# A minibinder against a YwqK family antitoxin

The target was a toxin-antitoxin system YwqK family antitoxin from unclassified Flavobacteriales.

Target sequence: MKVFNYNSRHKIITGVIILFLAVYSFTGNRETTIYGTNGRIKQTGNIVNGKNHGKWIWYYSNGKKKMEGSFDMGLRVGEWKTYNQNEKIISSSFYQNDQLNGISTTWNSDGVIISKKKYINDKEVTTNYISSNR

Starting binder sequence: MSVVERFLKKYPIEDPDFKAFLEKAKDLSDEEAIKKAKEYRKFLLQQPGFDIDDVLLLDRIIVALYKEIKAKKAAEQ

Modelled complex:
């Protein structure tokens, strides 16, 4: 007899099976890949306990890197880089606890720095600094 | 005038979800608007298959709101 309903015995058995599979097969780490409409990879990275974790990479439709960075349990951390469609770097920013925190730099297509700003928790700070002219 | 209203007068936001969020947020205090924007950003990051471009746009909005808070304070002096 097939019983597909929500009696308490069914819920207990299902709950045990789900927990066992989670512990046995995926102790919280799962690589994921999402494909674009052209069949090329759009993005890839790891999911740990339902959260983005570790290195993540995004791609343009032409297969070249668009962006890369890291998560700590769903929060952006460390250096995050973006690229143009020729894989030339166009921006680098630093995150801590999902907020801009550190130096953010942008480049033009010739590789020349066009902006360099410092952030503390998403707020741009005025640097009292030695002049960089020359 | 709220920081969100100041932002909306300067910057066209075409994304309907961000537009709806900002319209609702314009009646919040400046501090609450920032807090809600950061909560929205965290929510987007937790969605399966999230679009990183949406998160990056919200980064720019939050930075701009902080700049408008600073500009608003300067004008009140």
């Amino acid at each position: 007899m097939k019983v597909f309903n929500y009696n308490s015995r069914h819920k207990i058995i299902t709950g045990v099976i789900i927990l066992f599979l989670a512990v046995y097969s995926f102790t919280g780490n799962r690589e994921t890949t999402i494909y674009g409409t052209n069949g090329r990879i759009k993005q890839t990275g790891n999911i740990v306990n339902g959260k983005n974790h570790g290195k993540w990479i995004w791609y343009y439709s032409n297969g070249k890197k668009k962006m890369e960075g890291s998560f700590d349990m769903g929060l952006r951390v460390g250096e995050w880089k973006t690229y143009n469609q020729n894989e030339k770097i166009i921006s680098s920013s630093f995150y801590q606890n999902d907020q801009l925190n550190g130096i953010s730099t942008t480049w033009n297509s010739d590789g020349v720095i066009i902006s360099k700003k410092k952030y503390i928790n998403d707020k741009e700070v005025t640097t009292n600094y030695i002049s960089s002219n020359r | 005038m709220s920081v969100v209203e100041r932002f909306l007068k300067k910057y066209p936001i075409e994304d309907p979800d961000f537009k709806a969020f900002l319209e609702k947020a314009k009646d919040l205090s400046d501090e609450e608007a920032i807090k809600k924007a950061k909560e929205y950003r965290k929510f987007l990051l937790q969605q399966p298959g999230f679009d990183i471009d949406d998160v990056l746009l919200l980064d720019r909005i939050i930075v701009a709101l902080y700049k408008e808070i600073k500009a608003k304070k300067a004008a009140e002096q």

All structures and binding outcomes described here were computed rather than measured.

## Contacts from helices 3 and 4

In round 1, binding was evaluated for Lys38Pro/Leu56Asn, which was predicted to hurt it greatly. Binder Lys38, in helix 3, had hydrogen-bonded to target Gln99, and Leu56, in helix 4, had rested against target Met67. The variant could not be placed reliably on the target. Proline tends to break helices and asparagine is a polar substitute for leucine, so either could have been responsible. The starting design remained the running best.

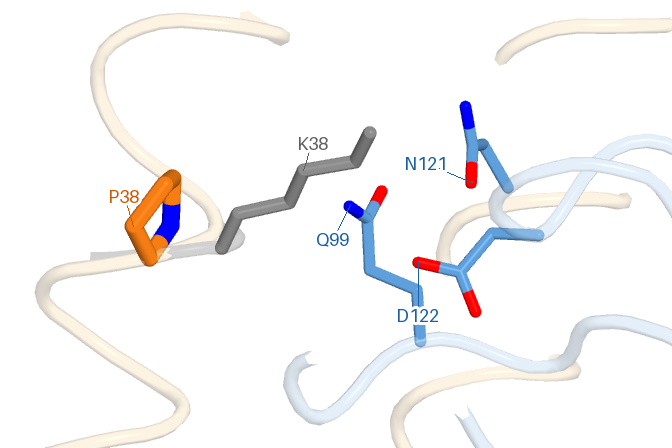
Lys38Pro laid onto the earlier pose, with the old side chain gray, the new one orange, and target Gln99, Asn121 and Asp122 blue. Dashes in these pictures mark polar contacts in a single prediction; a bond that most other predictions lack is treated as absent in the text.

Round 2 examined Tyr66His, and the predicted result was a loss of binding relative to the running best. The tyrosine, on binder helix 4, had lain against target Asp122 and Lys123, whereas histidine kept only the Lys123 contact. The smaller ring probably covered this target loop less well, and tyrosine was retained.

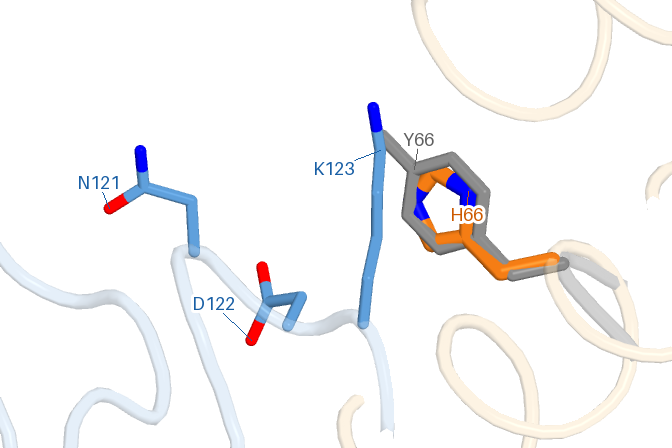
Tyr66His with target Asn121, Asp122 and Lys123.

In round 3, Asp59Leu/Val63Tyr likely disfavored complex formation to a large degree. On binder helix 4, Asp59 had formed a salt bridge with target Arg76 and a hydrogen bond to target Tyr95, while Val63 had sat against target Tyr119. The variant adopted a different pose in which neither new residue held a steady contact. Leucine cannot make aspartate's polar bonds, and tyrosine needs much more room than valine, so both may have contributed. The pair was dropped.

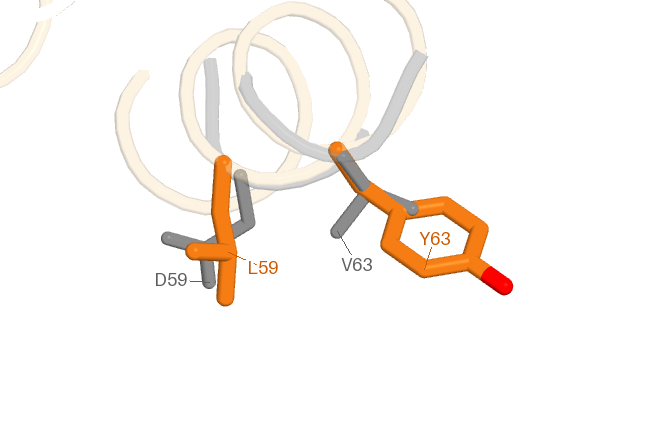
Asp59Leu/Val63Tyr, with the old binder laid onto the new pose and no target residue near enough to draw.

In round 4, the Arg41Ser/Gly49Ala variant's modelled grip on the target was far looser than before. Binder Arg41, in helix 3, had formed salt bridges with target Asp98 and Asp122 and a hydrogen bond to the Asp98 backbone. Gly49, in the binder loop between helices 3 and 4, had only grazed target Ile34 and Gln43. No dependable pose emerged, and neither replacement was kept. Losing a positive charge beside the aspartates was a plausible cause, though alanine might also have strained the loop.

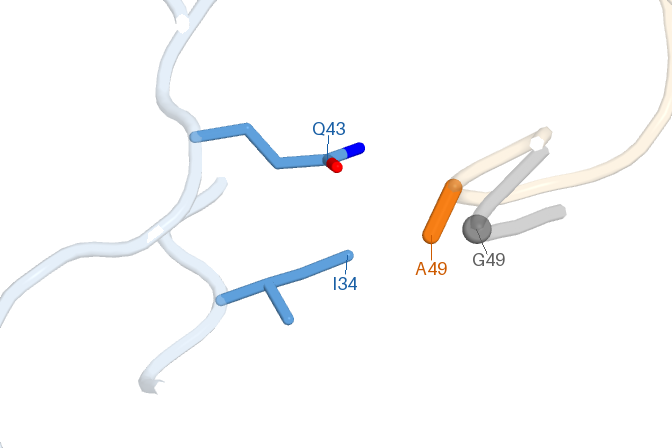
Gly49Ala laid onto the earlier pose, with target Ile34 and Gln43.

Judged against the running best, Leu45Glu in round 5 conferred greatly diminished predicted binding. The leucine, on binder helix 3, had leaned on target Phe71 while its backbone hydrogen-bonded to target Asn52. Glutamate kept that bond and gained a salt bridge with target Arg76, but lost the ring contact and sat near the negative charge of target Asp98. The pose shifted, separating binder Lys38 from target Gln99 and binder Arg41 from target Asp98. The new salt bridge apparently could not repay those costs, and the replacement was discarded.

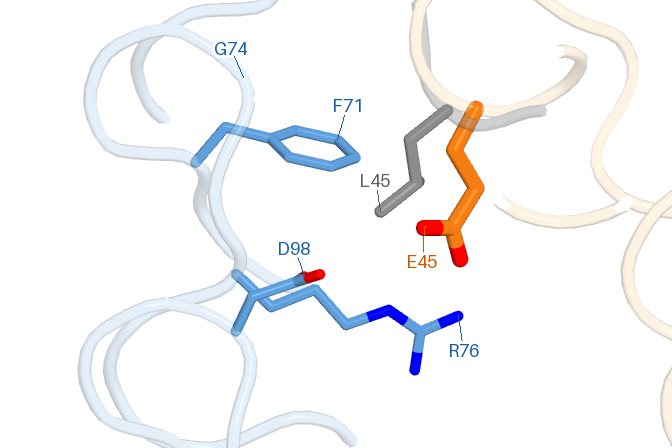
Leu45Glu with target Phe71, Gly74, Arg76 and Asp98.

In round 6, binding was evaluated for Leu45Pro/Gln46Lys, which was predicted to hurt it severely. Binder Leu45 had engaged target Asn52 and Phe71, while its neighbor Gln46 had only brushed target Lys51. The variant had no reliable placement and was set aside. Proline may have distorted helix 3, or the new lysine may have been repelled by target Lys51; the effects were not separated.

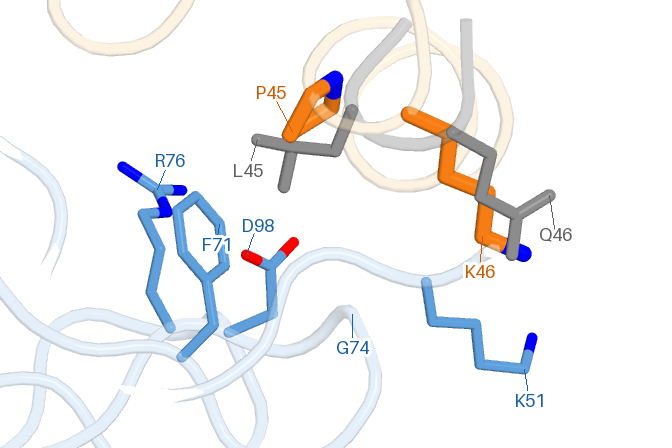
Leu45Pro/Gln46Lys laid onto the earlier pose, with target Lys51, Phe71, Arg76 and Asp98.

## Helix 4 and the loop before it

In round 7, Val63Tyr on its own likely disfavored complex formation, and strongly so. Binder Val63 had fitted against target Tyr119, but with tyrosine in its place no convincing complex was modelled. This replacement was therefore damaging even with binder Asp59 intact, perhaps because the ring was too large for the space. Valine stayed.

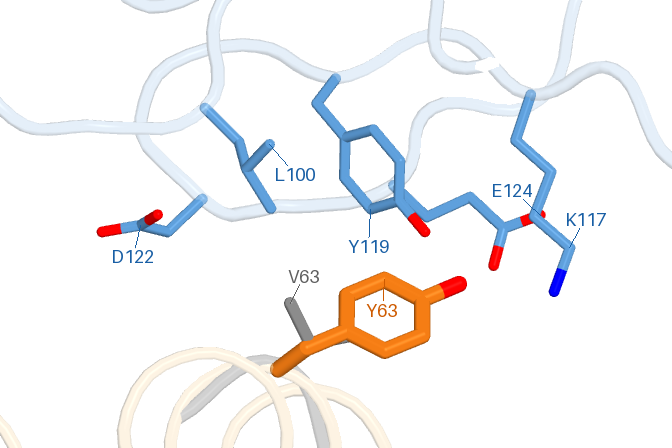
Val63Tyr laid onto the earlier pose, with target Leu100, Lys117, Tyr119, Asp122 and Glu124.

In round 8, the Val63Ala variant's predicted grip was much looser than before. Alanine lost the contact with target Tyr119, and the pose shifted. Binder Gln47 gained a backbone hydrogen bond to target Asn52, and binder Pro48 met target Ile47 and Gly50, but binder Lys38 and Arg41 lost their bonds to target Gln99 and Asp98, respectively. A methyl group seemed too small to hold this part of helix 4 in place, and the replacement was dropped.

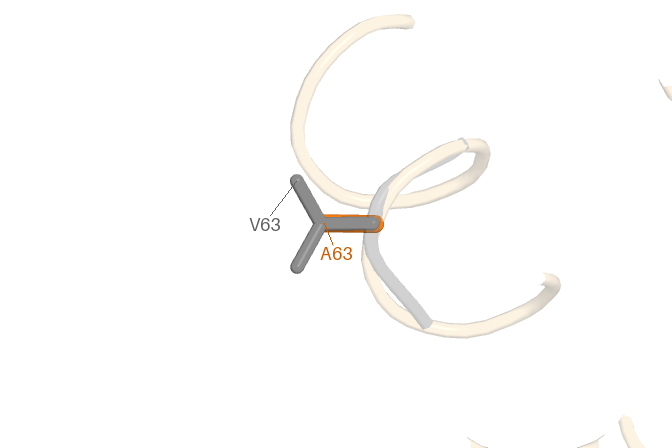
Val63Ala, with the old binder laid onto the new pose and no target residue within drawing range.

Judged against the running best, Val55Glu in round 9 conferred sharply diminished computed binding. The valine, on binder helix 4, had made only glancing contact with target Arg76. Although glutamate can pair with arginine, the variant yielded no trustworthy pose and was not kept. The slight original contact did not explain so large a loss.

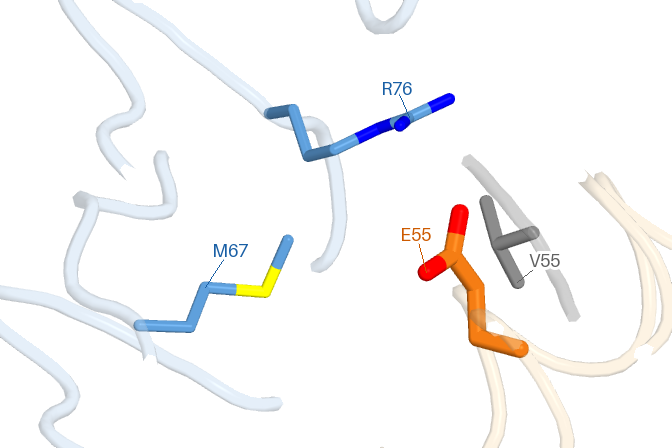
Val55Glu with target Met67 and Arg76.

In round 10, binding was evaluated for Gly49Glu/Asp59His, which was predicted to hurt it badly. The binder took a different pose. Where its Gly49 had scarcely met the target, glutamate formed a salt bridge with target Arg30, hydrogen-bonded to target Thr32, lay against target Thr32, Ile34 and Ile47, and made a backbone hydrogen bond to target Asn52. Binder His59, however, had no lasting partner in place of aspartate's bonds to target Arg76 and Tyr95. The new loop contacts apparently did not make up for the original arrangement, and the pair was rejected.

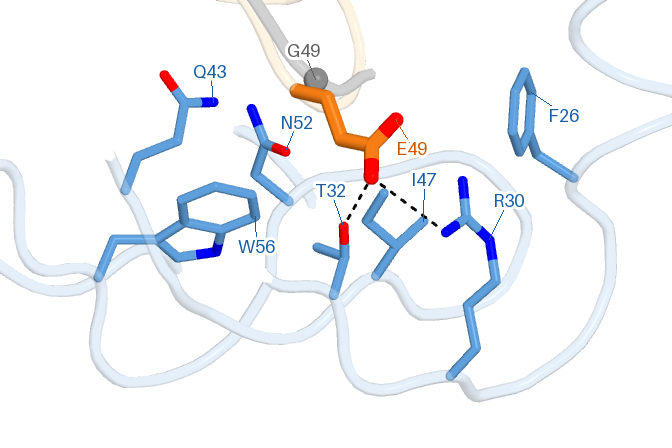
Gly49Glu, with the old binder laid onto the new pose, among target residues including Arg30, Thr32, Ile47 and Asn52.

In round 11, Val63Thr likely disfavored complex formation by a wide margin. The binder's contact from this position to target Tyr119 vanished and the pose changed, so valine again stayed. Threonine has nearly the shape of valine but carries a hydroxyl in place of a methyl group. Together with the tyrosine and alanine results, this suggested that the site was sensitive to polarity as well as size.

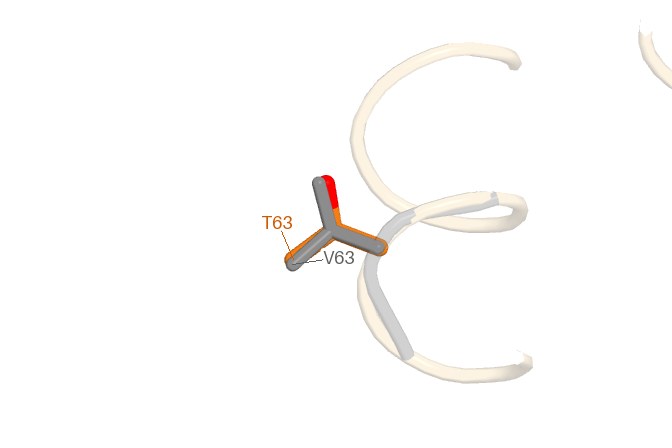
Val63Thr, with the old binder laid onto the new pose and no target residue close enough to show.

## The Arg41 region and other binder sites

In round 12, the Arg41Val/Lys70Glu variant's modelled grip was looser than before. Binder Val41 only skimmed target Arg76 and Asp98, without arginine's salt bridges, and binder Glu70 lost lysine's faint contact with target Thr126. The hydrogen bond from binder Lys38 to target Gln99 also disappeared. Binder Asp59 no longer sat near the like charge of target Asp122, but any relief seemed to be outweighed by the missing bonds. Neither replacement was carried forward.

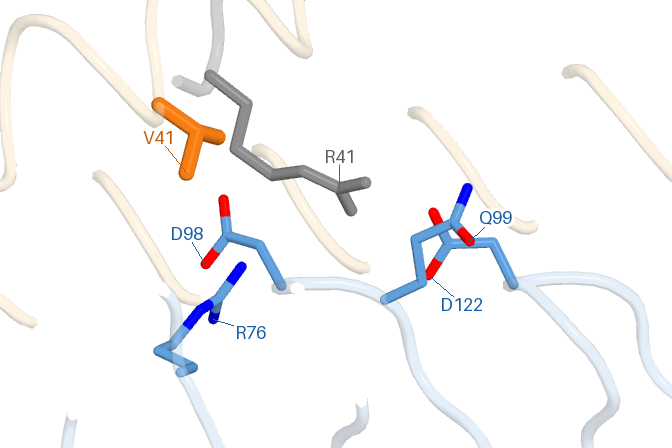
Arg41Val with target Arg76, Asp98, Gln99 and Asp122.

Judged against the running best, Arg41Met/Phe50Ile in round 13 conferred far weaker predicted binding. In the binder loop, Ile50 preserved phenylalanine's contacts with target Trp58 and Phe71 and added target Asn52, to which binder Gln47 also gained a backbone hydrogen bond. Binder Met41 merely grazed target Arg76. In the shifted pose, binder Lys38 parted from target Gln99, and binder Asp59 from target Arg76 and Tyr95. The pair was dropped. Every variant lacking Arg41 had fared worse, suggesting that its charge mattered, although it was never replaced alone.

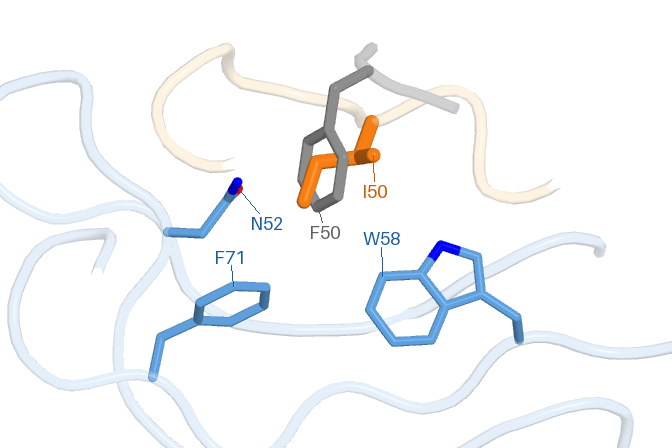
Phe50Ile with target Asn52, Trp58 and Phe71.

In round 14, binding was evaluated for Lys42Ile, which was predicted to help it greatly. This position on binder helix 3 made only marginal contact with target Leu75 and Asp98 both before and after, so the contacts did not explain the gain. A nonpolar, less flexible side chain may have been a better neighbor for target Leu75. The Lys42Ile variant became the running best.

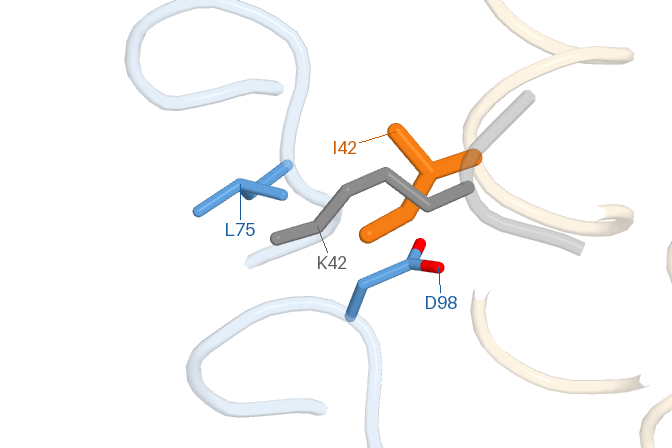
Lys42Ile with target Leu75 and Asp98.

## Nonpolar contacts of the helices and loop

Round 15 examined Leu56Phe, and the predicted result was approximate parity with the running best. Binder Leu56 had rested against target Met67; phenylalanine did the same and also reached target Trp80. This hydrophobic patch appeared to accept a larger side chain without rewarding it, and leucine was retained.

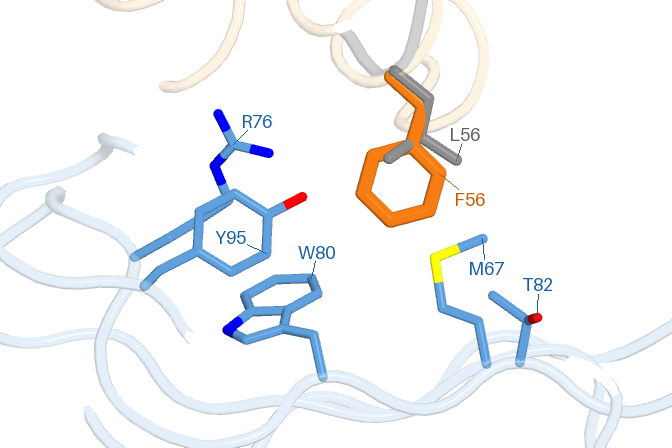
Leu56Phe with target Met67, Arg76, Trp80, Thr82 and Tyr95.

In round 16, Val55Thr/Val63Leu likely disfavored complex formation heavily. Binder Thr55, like valine, only brushed target Arg76, while binder Leu63 kept target Tyr119 and added target Leu100 and Asp122. Binder Lys38 gained a salt bridge with target Asp122, binder Ile42 and Leu45 settled against target Asp98 and Arg76, respectively, and binder Asp59 was no longer close to target Asp122. These seemingly favorable changes did not account for the loss, which could not be assigned to either replacement. Both valines stayed.

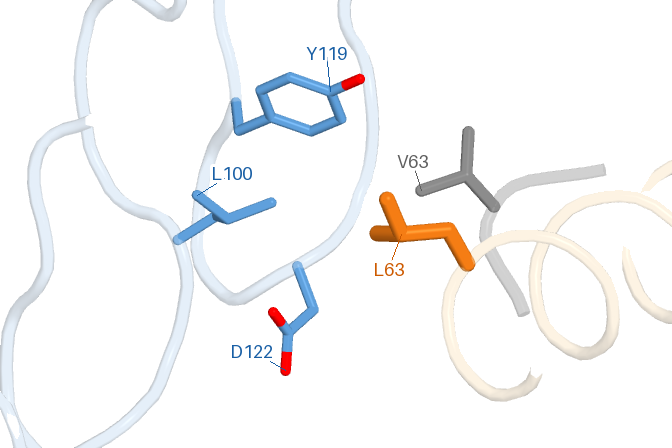
Val63Leu with target Leu100, Tyr119 and Asp122.

In round 17, the Phe50Tyr variant's computed grip was about as tight as before. In the running best, binder Phe50 lay against target Trp58, and tyrosine kept that contact while adding a hydrogen bond to target Asn52. The new bond may simply have offset the cost of taking polar groups away from water. Phenylalanine was retained.

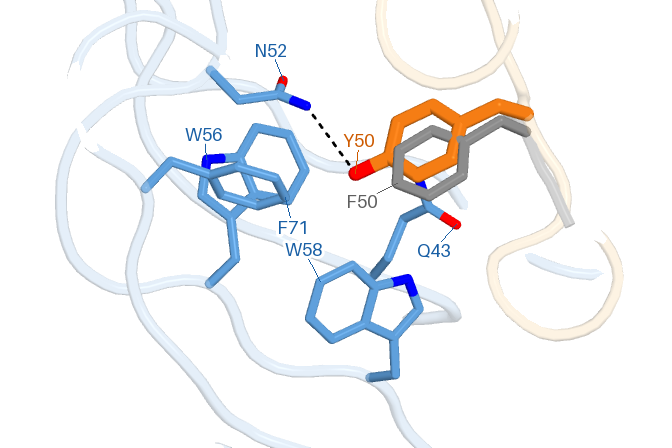
Phe50Tyr with target Gln43, Asn52, Trp56, Trp58 and Phe71.

Judged against the running best, Leu45Ala/Pro48Phe in round 18 conferred improved predicted binding. Binder Ala45 gave up leucine's contact with target Phe71 but kept the backbone hydrogen bond to target Asn52. In the binder loop, Phe48 lay against target Ile34, where proline had had no steady partner. Binder Lys38 also gained close contact and a salt bridge with target Asp122, and binder Ile42 settled against target Asp98. The new ring may have added hydrophobic contact while alanine let helix 3 seat differently, but neither was tested alone. Both were carried forward.

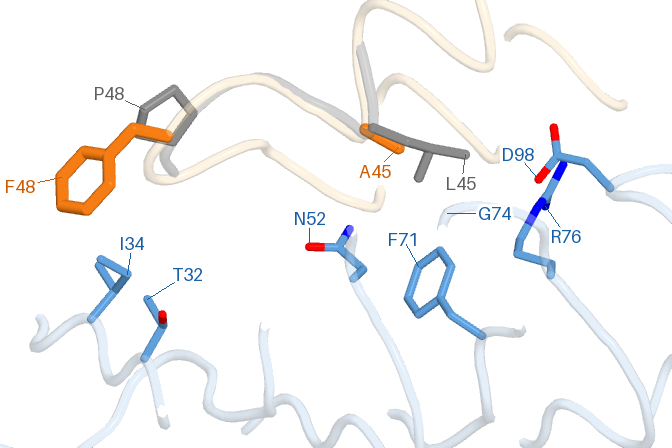
Leu45Ala/Pro48Phe with target residues including Ile34, Asn52, Phe71 and Asp98.

## The whole interface

The best design overall was Lys42Ile/Leu45Ala/Pro48Phe. It was predicted to bind far better than the starting design, and its interface was modelled with confidence.

Final binder sequence: MSVVERFLKKYPIEDPDFKAFLEKAKDLSDEEAIKKAKEYRIFLAQQFGFDIDDVLLLDRIIVALYKEIKAKKAAEQ

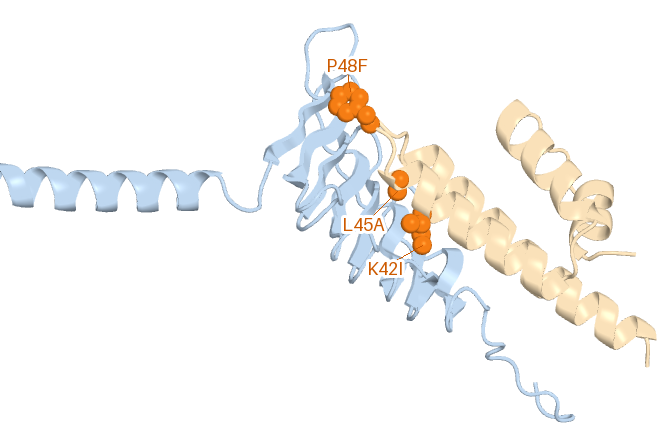
The final complex, with the target pale blue, the binder pale orange and the Lys42Ile/Leu45Ala/Pro48Phe side chains as orange spheres.

The predictions favored a binder that covered the target's hydrophobic surface with nonpolar side chains. Binder Phe48 met target Ile34; binder Phe50 met target Trp56, Trp58 and Phe71; binder Ile52 met target Trp58, Met67 and Trp80; and binder Leu56 met target Met67. Tyrosine at binder position 50 or phenylalanine at 56 did about as well. Isoleucine was strongly preferred to lysine at binder position 42, beside target Leu75, and alanine served at 45 when paired with Phe48. Along helix 4, the predictions favored a compact, nonpolar valine at 63 against target Tyr119, and tyrosine over histidine at 66 against target Asp122 and Lys123.

The favored design also matched the target's charges. Positive binder Lys38 and Arg41 faced the target's Asp98, Gln99 and Asp122 region, and negative binder Asp59 engaged target Arg76 and Tyr95. Binder Asp53 and Lys67 paired with target Lys66 and Glu124, respectively, although neither was varied.

The predictions argued against glutamate at binder positions 45 and 55 and against changing Val63. On the evidence of paired replacements only, they also discouraged proline in helix 3 and removal of Arg41 or Asp59. Added contacts were no guarantee of better predicted binding, and every variant that moved the pose fared far worse.